The target is the lipoprotein SmpA/OmlA domain-containing protein from Chryseobacterium sp. Leaf180.

Target sequence: MDAIHDRQFEKVKKGMNISECRNILGEPDESKIFDNYIMDVYYYFPMAEARFFYSQKDRKLRTTWRTDCD

Starting nanobody binder, numbered sequentially rather than by an antibody scheme: DVQLVESGGGLVQPGGSLRLSCAYSGSTFSVRIVDWYRQAPGKERELVAGIFINRGGYADSTNYADSVKGRFTISRDSAKNTVYLQMNSLKPEDTAVYYCNAIVFGRRSDSQYWGQGTQVTVSS

Modelled complex:
């Protein structure tokens, strides 16, 4: 799960549409809608997560966040 | 909870400069995204600039709307829990209420907070 998820995450770039990203990443484990963002969350072993923030207005990927060592 | 307070707005002539501040307080350790938005009368709120706060030695990541690239700079003072928007070469088109927005990662759920807004007016 670890190396495969890393390769998938590397294929996803800012400006990609949410549908394109979900095609690469699969359906998110959770998705939450803020006023200005759609946030998809992916969990992976052993307690890591990746978050993908899409602009509500144009539905394009704005930024990502991944669990760091902290 | 997190509270956001914008300041630094005002009236300025075209070509002038202003620096906006977004001070965040409360449970600030988990603030991860701070954005500046603006809304002019009769228009939709639009993203101006954002800063994505990293820990663990990575530099913060910034981004800008095309309309402000080269003129506006977003920065952060981690010691003061404040994000700044330095606005140079201001134009009448920059007239708007400017809002800061924060996304906070939490243990149970993530939260979003907006400030009250600060007016920027660029007029001769």
């Amino acid at each position: 799960m670890d190396a495969i998820h890393d390769r998938q995450f590397e294929k996803v770039k800012k400006g990609m549409n949410i549908s394109e990203c979900r095609n690469i990443l699969g359906e998110p484990d959770e998705s939450k809608i803020f006023d200005n963002y759609i946030m998809d969350v992916y969990y992976y072993f052993p307690m890591a997560e990746a978050r993908f923030f899409y602009s509500q207005k144009d539905r394009k990927l704005r930024t990502t966040w991944r669990t760091d060592c902290d | 909870d997190v509270q956001l307070v914008e300041s630094g707005g005002g009236l300025v002539q075209p070509g002038g400069s202003l620096r906006l501040s977004c001070a965040y307080s409360g449970s600030t350790f988990s603030v991860r995204i701070v954005d500046w938005y603006r809304q002019a009368p009769g228009k939709e709120r639009e993203l101006v600039a954002g800063i994505f706060i990293n820990r663990g030695g990575y530099a913060d990541s910034t981004n800008y709307a095309d309309s402000v690239k080269g003129r506006f700079t977003i920065s952060r003072d981690s010691a003061k829990n404040t994000v700044y928007l330095q606005m140079n070469s201001l134009k009448p088109e920059d007239t708007a209420v400017y809002y800061c927005n924060a996304i906070v990662f939490g243990r149970r759920s993530d939260s979003q907070y907006w400030g009250q807004g600060t007016q920027v007016t660029v007029s001769s």

All structures and binding outcomes here are predicted by computation, not measured.

## Round 1

Problem: The binder receives p.Val31Asp/p.Ile33Phe/p.Ile103Leu/p.Asp110Thr. In CDR1, Val31 has no consistent partner and Ile33 touches target Phe53. In CDR3, Ile103 lies against target Phe34, Tyr37 and Phe53, while Asp110 touches target Phe34 and Met39 and forms a salt bridge with Arg51. Would this variant be predicted to hold the target more firmly?

Solution: Yes, far more firmly, and all four substitutions carry forward. In a shifted pose, Asp31 touches and hydrogen-bonds to target Trp65, Phe33 meets target Arg62 and Thr63, and Leu103 retains target Tyr37 and Phe53. Thr110 contacts target Phe34 and Phe53 and hydrogen-bonds to Arg51. Threonine plausibly suits this mixed aromatic and polar patch, but no substitution can be credited alone.

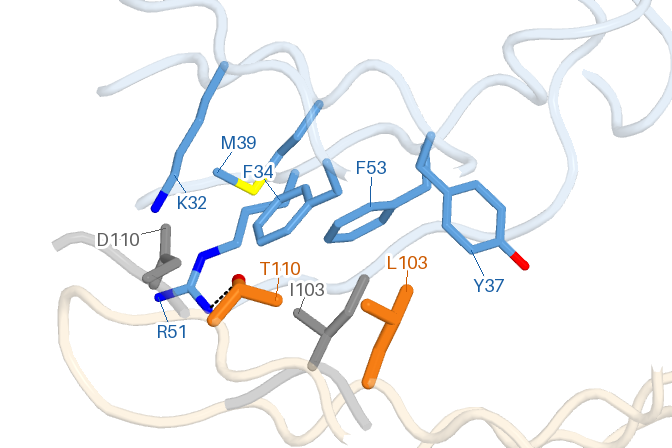
Binder p.Asp110Thr/p.Ile103Leu near target Phe34, Tyr37, Arg51 and Phe53, with old side chains gray, new ones orange and target residues blue. Throughout, dashed lines are the polar contacts of just the one model drawn; the description keeps to bonds found in a majority of the models.

## Round 2

Problem: Consider p.Asp35Glu/p.Gly50Tyr/p.Leu103Tyr/p.Thr110Leu. Binder Asp35 (CDR1) hydrogen-bonds to target Tyr37 and pairs with target Arg62, which Gly50 (CDR2) grazes. Leu103 and Thr110 both touch target Phe53. Which better describes the prediction, stronger or weaker than the best design so far?

Solution: Much weaker, and the complex cannot be modelled reliably. Four enlarged residues may crowd the interface.

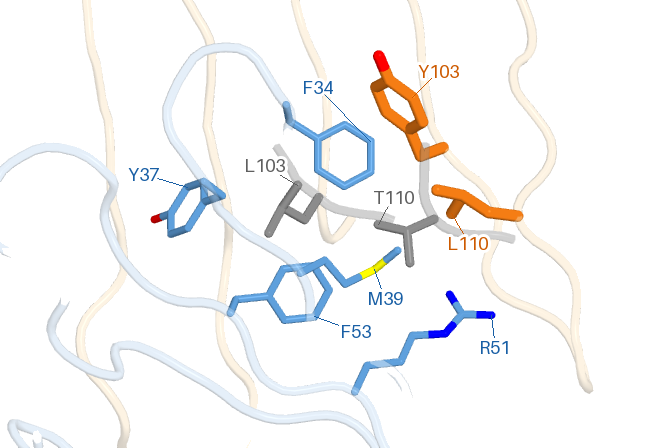
Binder p.Thr110Leu/p.Leu103Tyr near target Phe34, Tyr37 and Phe53.

## Round 3

Problem: Binder Phe33 rests on target Arg62 and Thr63, and Arg55 (CDR2) forms a salt bridge with target Asp68. If p.Phe33Leu/p.Arg55Lys were made, would you expect a stronger or weaker binder?

Solution: Weaker, by prediction. Lys55 preserves the bridge, while Leu33 moves to target Tyr37. Losing the ring is a plausible cause, though it is not isolated here.

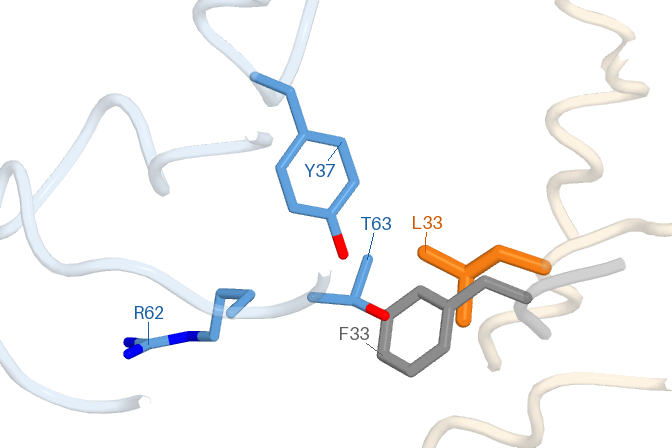
Binder p.Phe33Leu near target Tyr37, Arg62 and Thr63.

## Round 4

Problem: Binder Thr110 touches target Phe34 and Phe53 and hydrogen-bonds to Arg51. What happens to binding with p.Thr110Ala?

Solution: Predicted binding decreases sharply. Ala110 touches target Phe34 and Met39 but loses Phe53 and the Arg51 bond, and hydrogen bonds to target Lys14 and Arg62 disappear elsewhere. Threonine's hydroxyl and methyl groups probably both help seat CDR3.

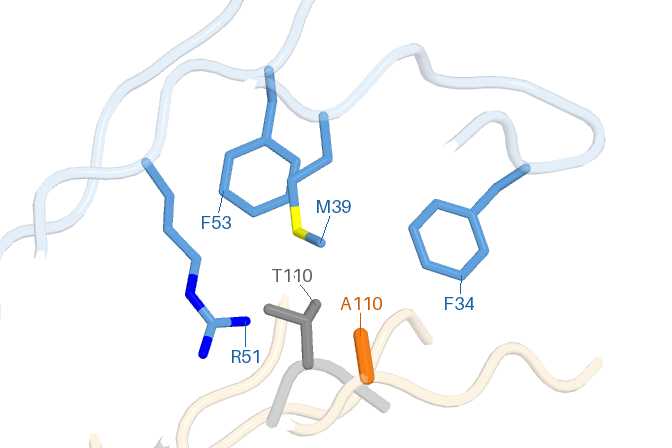
Binder p.Thr110Ala near target Phe34, Met39, Arg51 and Phe53.

## Round 5

Problem: In CDR3, Phe105 lies against target Phe53 and Trp65. Binder Gly106 and Ser109 make backbone hydrogen bonds to target Arg51, which binder Arg107 brushes. With p.Phe105Tyr/p.Gly106Ser/p.Arg107Asn/p.Ser109Ala, is binding tightened or loosened?

Solution: Greatly loosened, by the look of the prediction, which yields no dependable pose. The loop may fit less well, but the four effects cannot be separated.

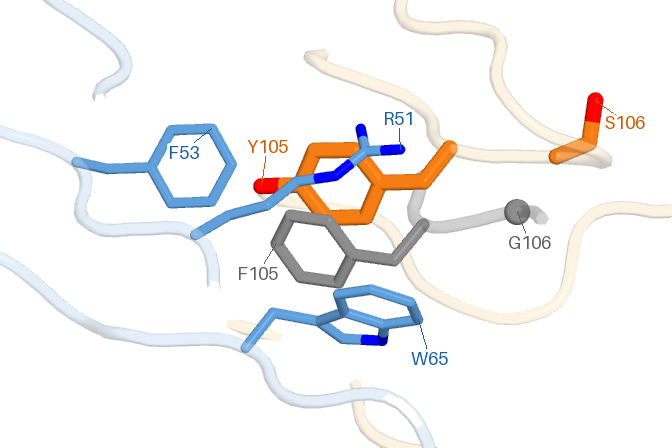
Binder p.Phe105Tyr/p.Gly106Ser near target Arg51, Phe53 and Trp65.

## Round 6

Problem: Binder Phe33 and Asp35 engage target Arg62, Phe52 (CDR2) skims target Thr63 through Trp65, and Thr110 bonds to target Arg51. How is binding affected by p.Phe33Asn/p.Asp35His/p.Phe52Asn/p.Thr110Ser?

Solution: Very negatively, as computed, and the binder's placement becomes uncertain. Removing two phenyl rings, a methyl group and a negative charge probably sacrifices both packing and charge pairing.

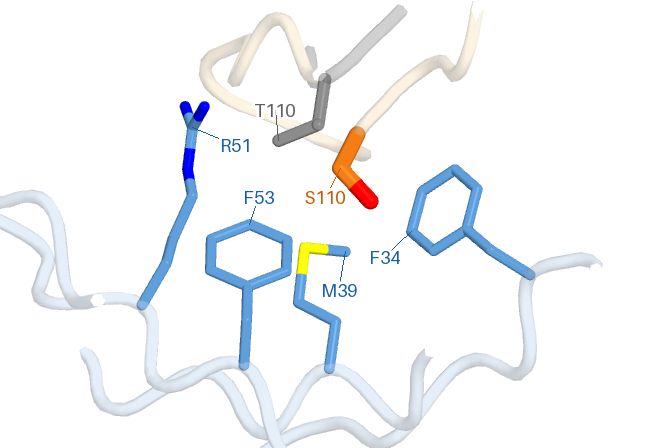
Binder p.Thr110Ser, overlaid on the earlier pose, near target Phe34, Arg51 and Phe53.

## Round 7

Problem: Binder Asn101 (CDR3) only brushes target Asn36 and Tyr37. With p.Asn101Leu, would the binder hold on more firmly?

Solution: No, it is predicted to hold far less firmly, with no trustworthy pose. Such light contacts do not explain the loss; perhaps the polar amide supports the loop's shape.

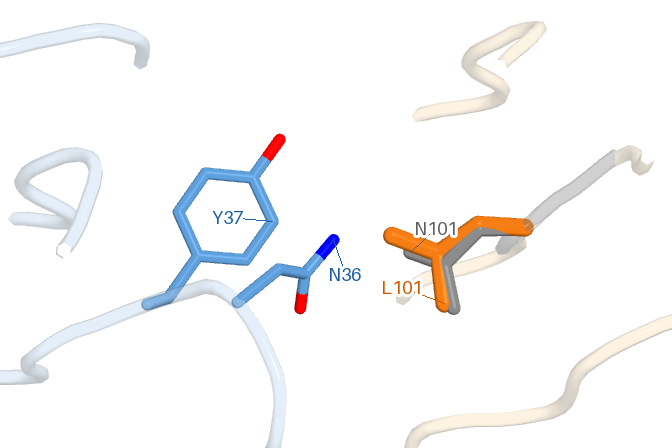
Binder p.Asn101Leu, overlaid on the earlier pose, near target Asn36 and Tyr37.

## Round 8

Problem: Binder Phe105 sits against target Phe53 and Trp65. Which better describes p.Phe105Tyr alone, a stronger binder or a weaker one?

Solution: A much weaker one in the prediction, and no reliable arrangement emerges. The added hydroxyl may lack room or a polar partner among these rings. This substitution could by itself account for Round 5.

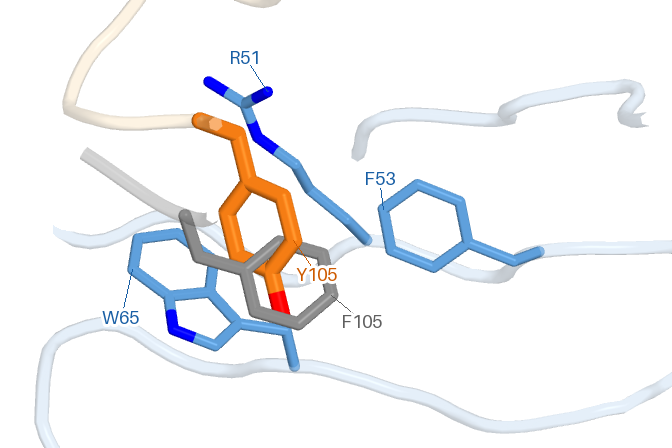
Binder p.Phe105Tyr near target Arg51, Phe53 and Trp65.

## Round 9

Problem: Binder Phe33 contacts target Arg62 and Thr63, while Gly50 scarcely reaches that arginine. If p.Phe33Leu/p.Gly50Phe were made, would you call the result stronger or weaker?

Solution: Weaker, as modelled. Leu33 touches target Tyr37 and Thr63. Phe50 leans on target Arg62, which loses its salt bridge to binder Asp35 and its hydrogen bond to binder Asn63. The new packing may displace more useful polar interactions.

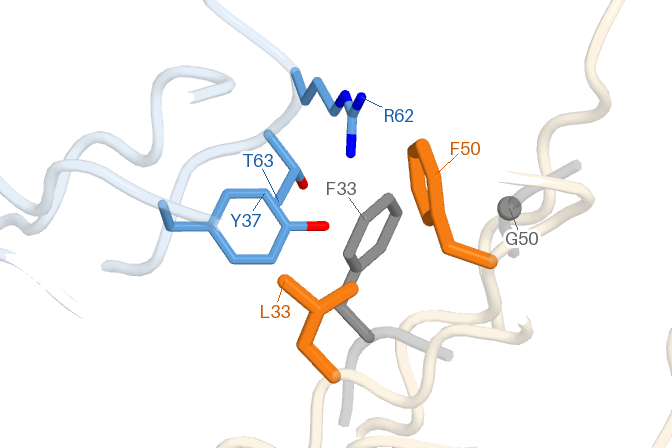
Binder p.Phe33Leu/p.Gly50Phe near target Tyr37, Arg62 and Thr63.

## Round 10

Problem: Binder Arg108 (CDR3) rests on target Tyr43 and makes a backbone hydrogen bond to target Glu49. What happens to binding with p.Arg108Ile?

Solution: Predicted binding drops steeply. Ile108 keeps no lasting contact with the target. Its shorter, branched side chain may both miss the tyrosine and disturb the backbone.

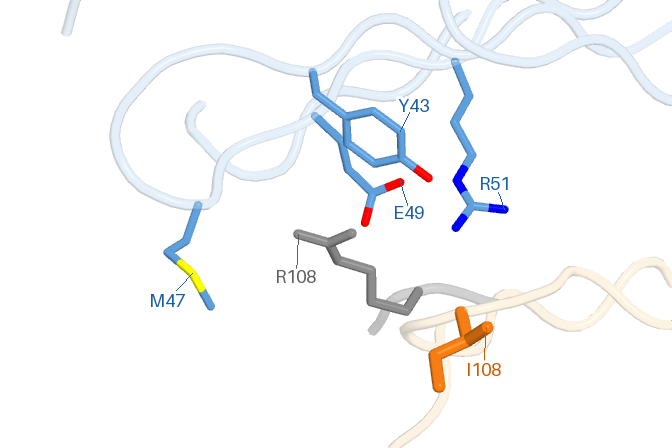
Binder p.Arg108Ile near target Tyr43, Met47 and Glu49.

## Round 11

Problem: Binder Phe105 meets the rings of target Phe53 and Trp65. With p.Phe105Trp, is binding tightened or loosened?

Solution: Greatly loosened, going by the prediction. Trp105 keeps both partners and adds target Thr63, but binder Thr110 loses target Phe53, and binder Asn63 its bond to target Arg62. Together with the tyrosine result, this suggests a site sized for phenylalanine.

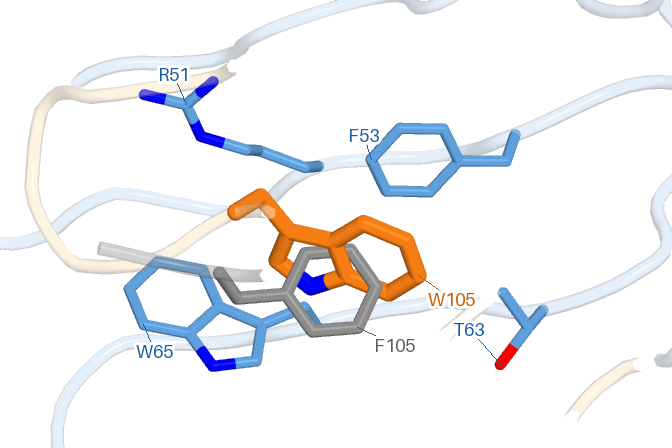
Binder p.Phe105Trp near target Phe53, Thr63 and Trp65.

## Round 12

Problem: Binder Phe33 touches target Arg62 and Thr63, and binder Asp35 bonds to target Tyr37 and Arg62. How is binding affected by p.Phe33Tyr/p.Asp35Glu?

Solution: Positively, as computed, so both substitutions join the best design so far. Tyr33 rests on target Thr63, and Glu35 preserves the hydrogen bond and salt bridge. Target Arg62 now hydrogen-bonds to the binder's framework Tyr37 instead of its Asn63, and binder Arg107 gains a backbone bond to target Arg51. The longer acid may position Arg62 better, although either substitution could be responsible.

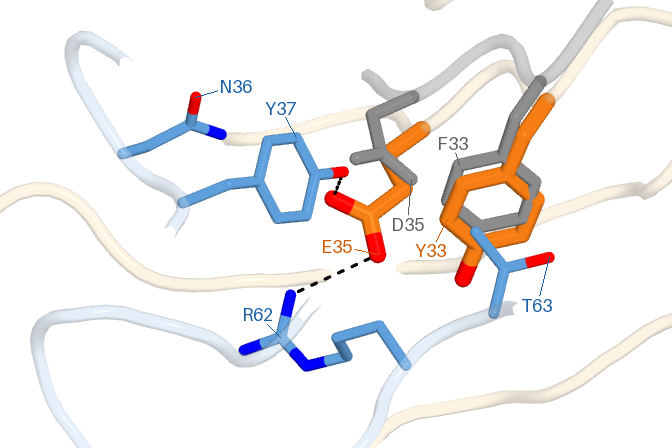
Binder p.Phe33Tyr/p.Asp35Glu near target Tyr37, Arg62 and Thr63.

## Round 13

Problem: Binder Tyr33 touches target Thr63, and Thr110 engages target Phe34, Arg51 and Phe53. With p.Tyr33Ile/p.Thr110Ser, would the binder hold on more firmly?

Solution: No, far less firmly, the prediction says. Ile33 reaches target Tyr37, Phe53 and Thr63, but Ser110 touches only target Met39, and framework contacts with target Lys57 and Arg62 lapse. A hydroxyl alone may not suffice at 110, though the lost ring could also matter.

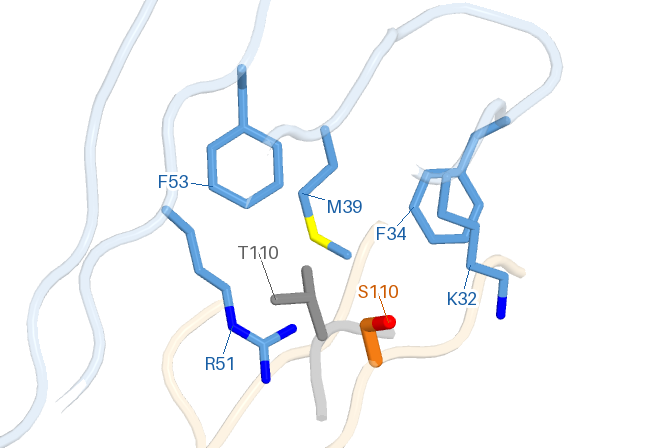
Binder p.Thr110Ser near target Phe34, Met39, Arg51 and Phe53.

## Round 14

Problem: Binder Tyr33 lies on target Thr63, and the Gly106 backbone bonds to target Arg51. Which better describes p.Tyr33Ile/p.Gly106Met, stronger or weaker than the best design so far?

Solution: Much weaker, by prediction. Both new residues keep those contacts, yet binder Tyr37, Arg107 and Thr110 lose their links to target Arg62, Arg51 and Phe53, respectively. The damage appears indirect, and isoleucine at 33 is a suspect shared with Round 13.

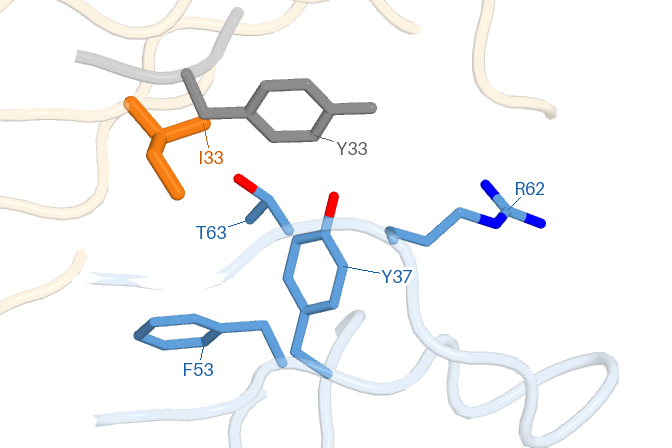
Binder p.Tyr33Ile near target Tyr37, Phe53, Arg62 and Thr63.

## Round 15

Problem: Binder Gln112 (CDR3) touches target Phe34 and hydrogen-bonds to target Asn36. If p.Gln112Glu were made, would you call the result stronger or weaker?

Solution: Stronger, as modelled, and the substitution is kept. Glu112 lies along target Phe34, Asp35 and Asn36, hydrogen-bonding to the backbone of the latter two. Carboxylates are good acceptors for backbone amides, which apparently outweighs repulsion from nearby target Asp35.

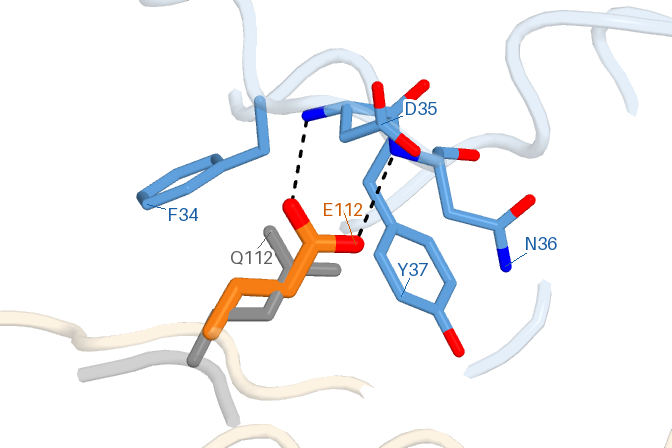
Binder p.Gln112Glu near target Phe34, Asp35 and Asn36.

## Round 16

Problem: Binder Tyr33 now contacts target Tyr37 and Thr63. What happens to binding with p.Tyr33Arg?

Solution: Predicted binding decreases greatly. Arg33 retains only target Thr63, and binder Arg107 loses its backbone bond to target Arg51. A flexible, positive side chain probably replaces the ring poorly, especially near target Arg62.

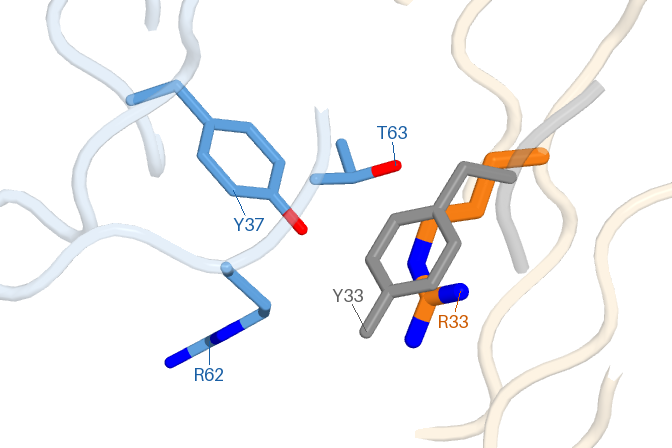
Binder p.Tyr33Arg near target Tyr37, Arg62 and Thr63.

## Round 17

Problem: Binder Gly106 hydrogen-bonds through its backbone to target Arg51. With p.Gly106Trp, is binding tightened or loosened?

Solution: Seemingly neither in the prediction, so glycine stays. Trp106 keeps the backbone bond, and its side chain probably points away from the target. Bulk at 106 is therefore an unlikely explanation for Round 14.

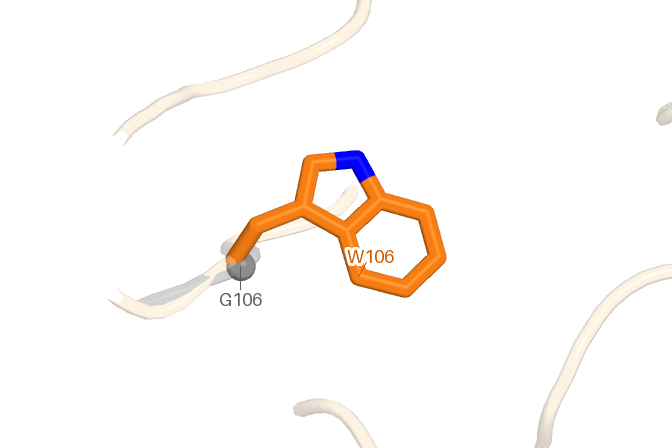
Binder p.Gly106Trp, with no target residue close enough to draw.

## What this target wants

The best design overall comes from Round 15 and is predicted to bind far better than the start, with a confidently modelled interface. It carries p.Val31Asp/p.Ile33Tyr/p.Asp35Glu/p.Ile103Leu/p.Asp110Thr/p.Gln112Glu.

Final sequence: DVQLVESGGGLVQPGGSLRLSCAYSGSTFSDRYVEWYRQAPGKERELVAGIFINRGGYADSTNYADSVKGRFTISRDSAKNTVYLQMNSLKPEDTAVYYCNALVFGRRSTSEYWGQGTQVTVSS

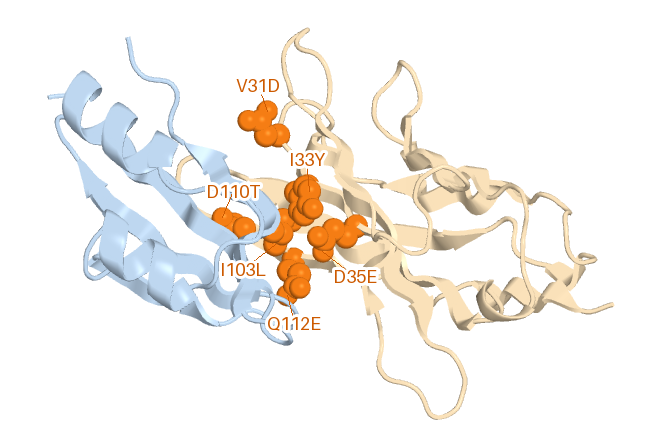
The whole final complex, with the target pale blue, the binder pale orange and side chains that differ from the start as orange spheres.

The predictions favor closely fitted packing over target Phe34, Tyr37, Phe53 and Trp65, supplied by binder Leu103, Phe105 and Thr110. Single substitutions support phenylalanine at 105 and threonine at 110, whose hydroxyl joins the CDR3 backbone in holding target Arg51. An aromatic ring also appears preferred at binder position 33, beside target Thr63.

Around this core, the predictions favor polar binder residues: an acid at 35 for target Arg62, glutamate at 112 for the backbone of target Asp35 and Asn36, and arginine at 108 beside target Tyr43 and Glu49. Binder Asp31 adds a bond to target Trp65, though its contribution, like that of Leu103, is never isolated.

They disfavor larger rings at binder position 105, alanine at 110, arginine at 33, leucine at 101 and isoleucine at 108. Leucine or isoleucine at 33 also fares poorly, although only in combinations, while position 106 tolerates tryptophan without benefit.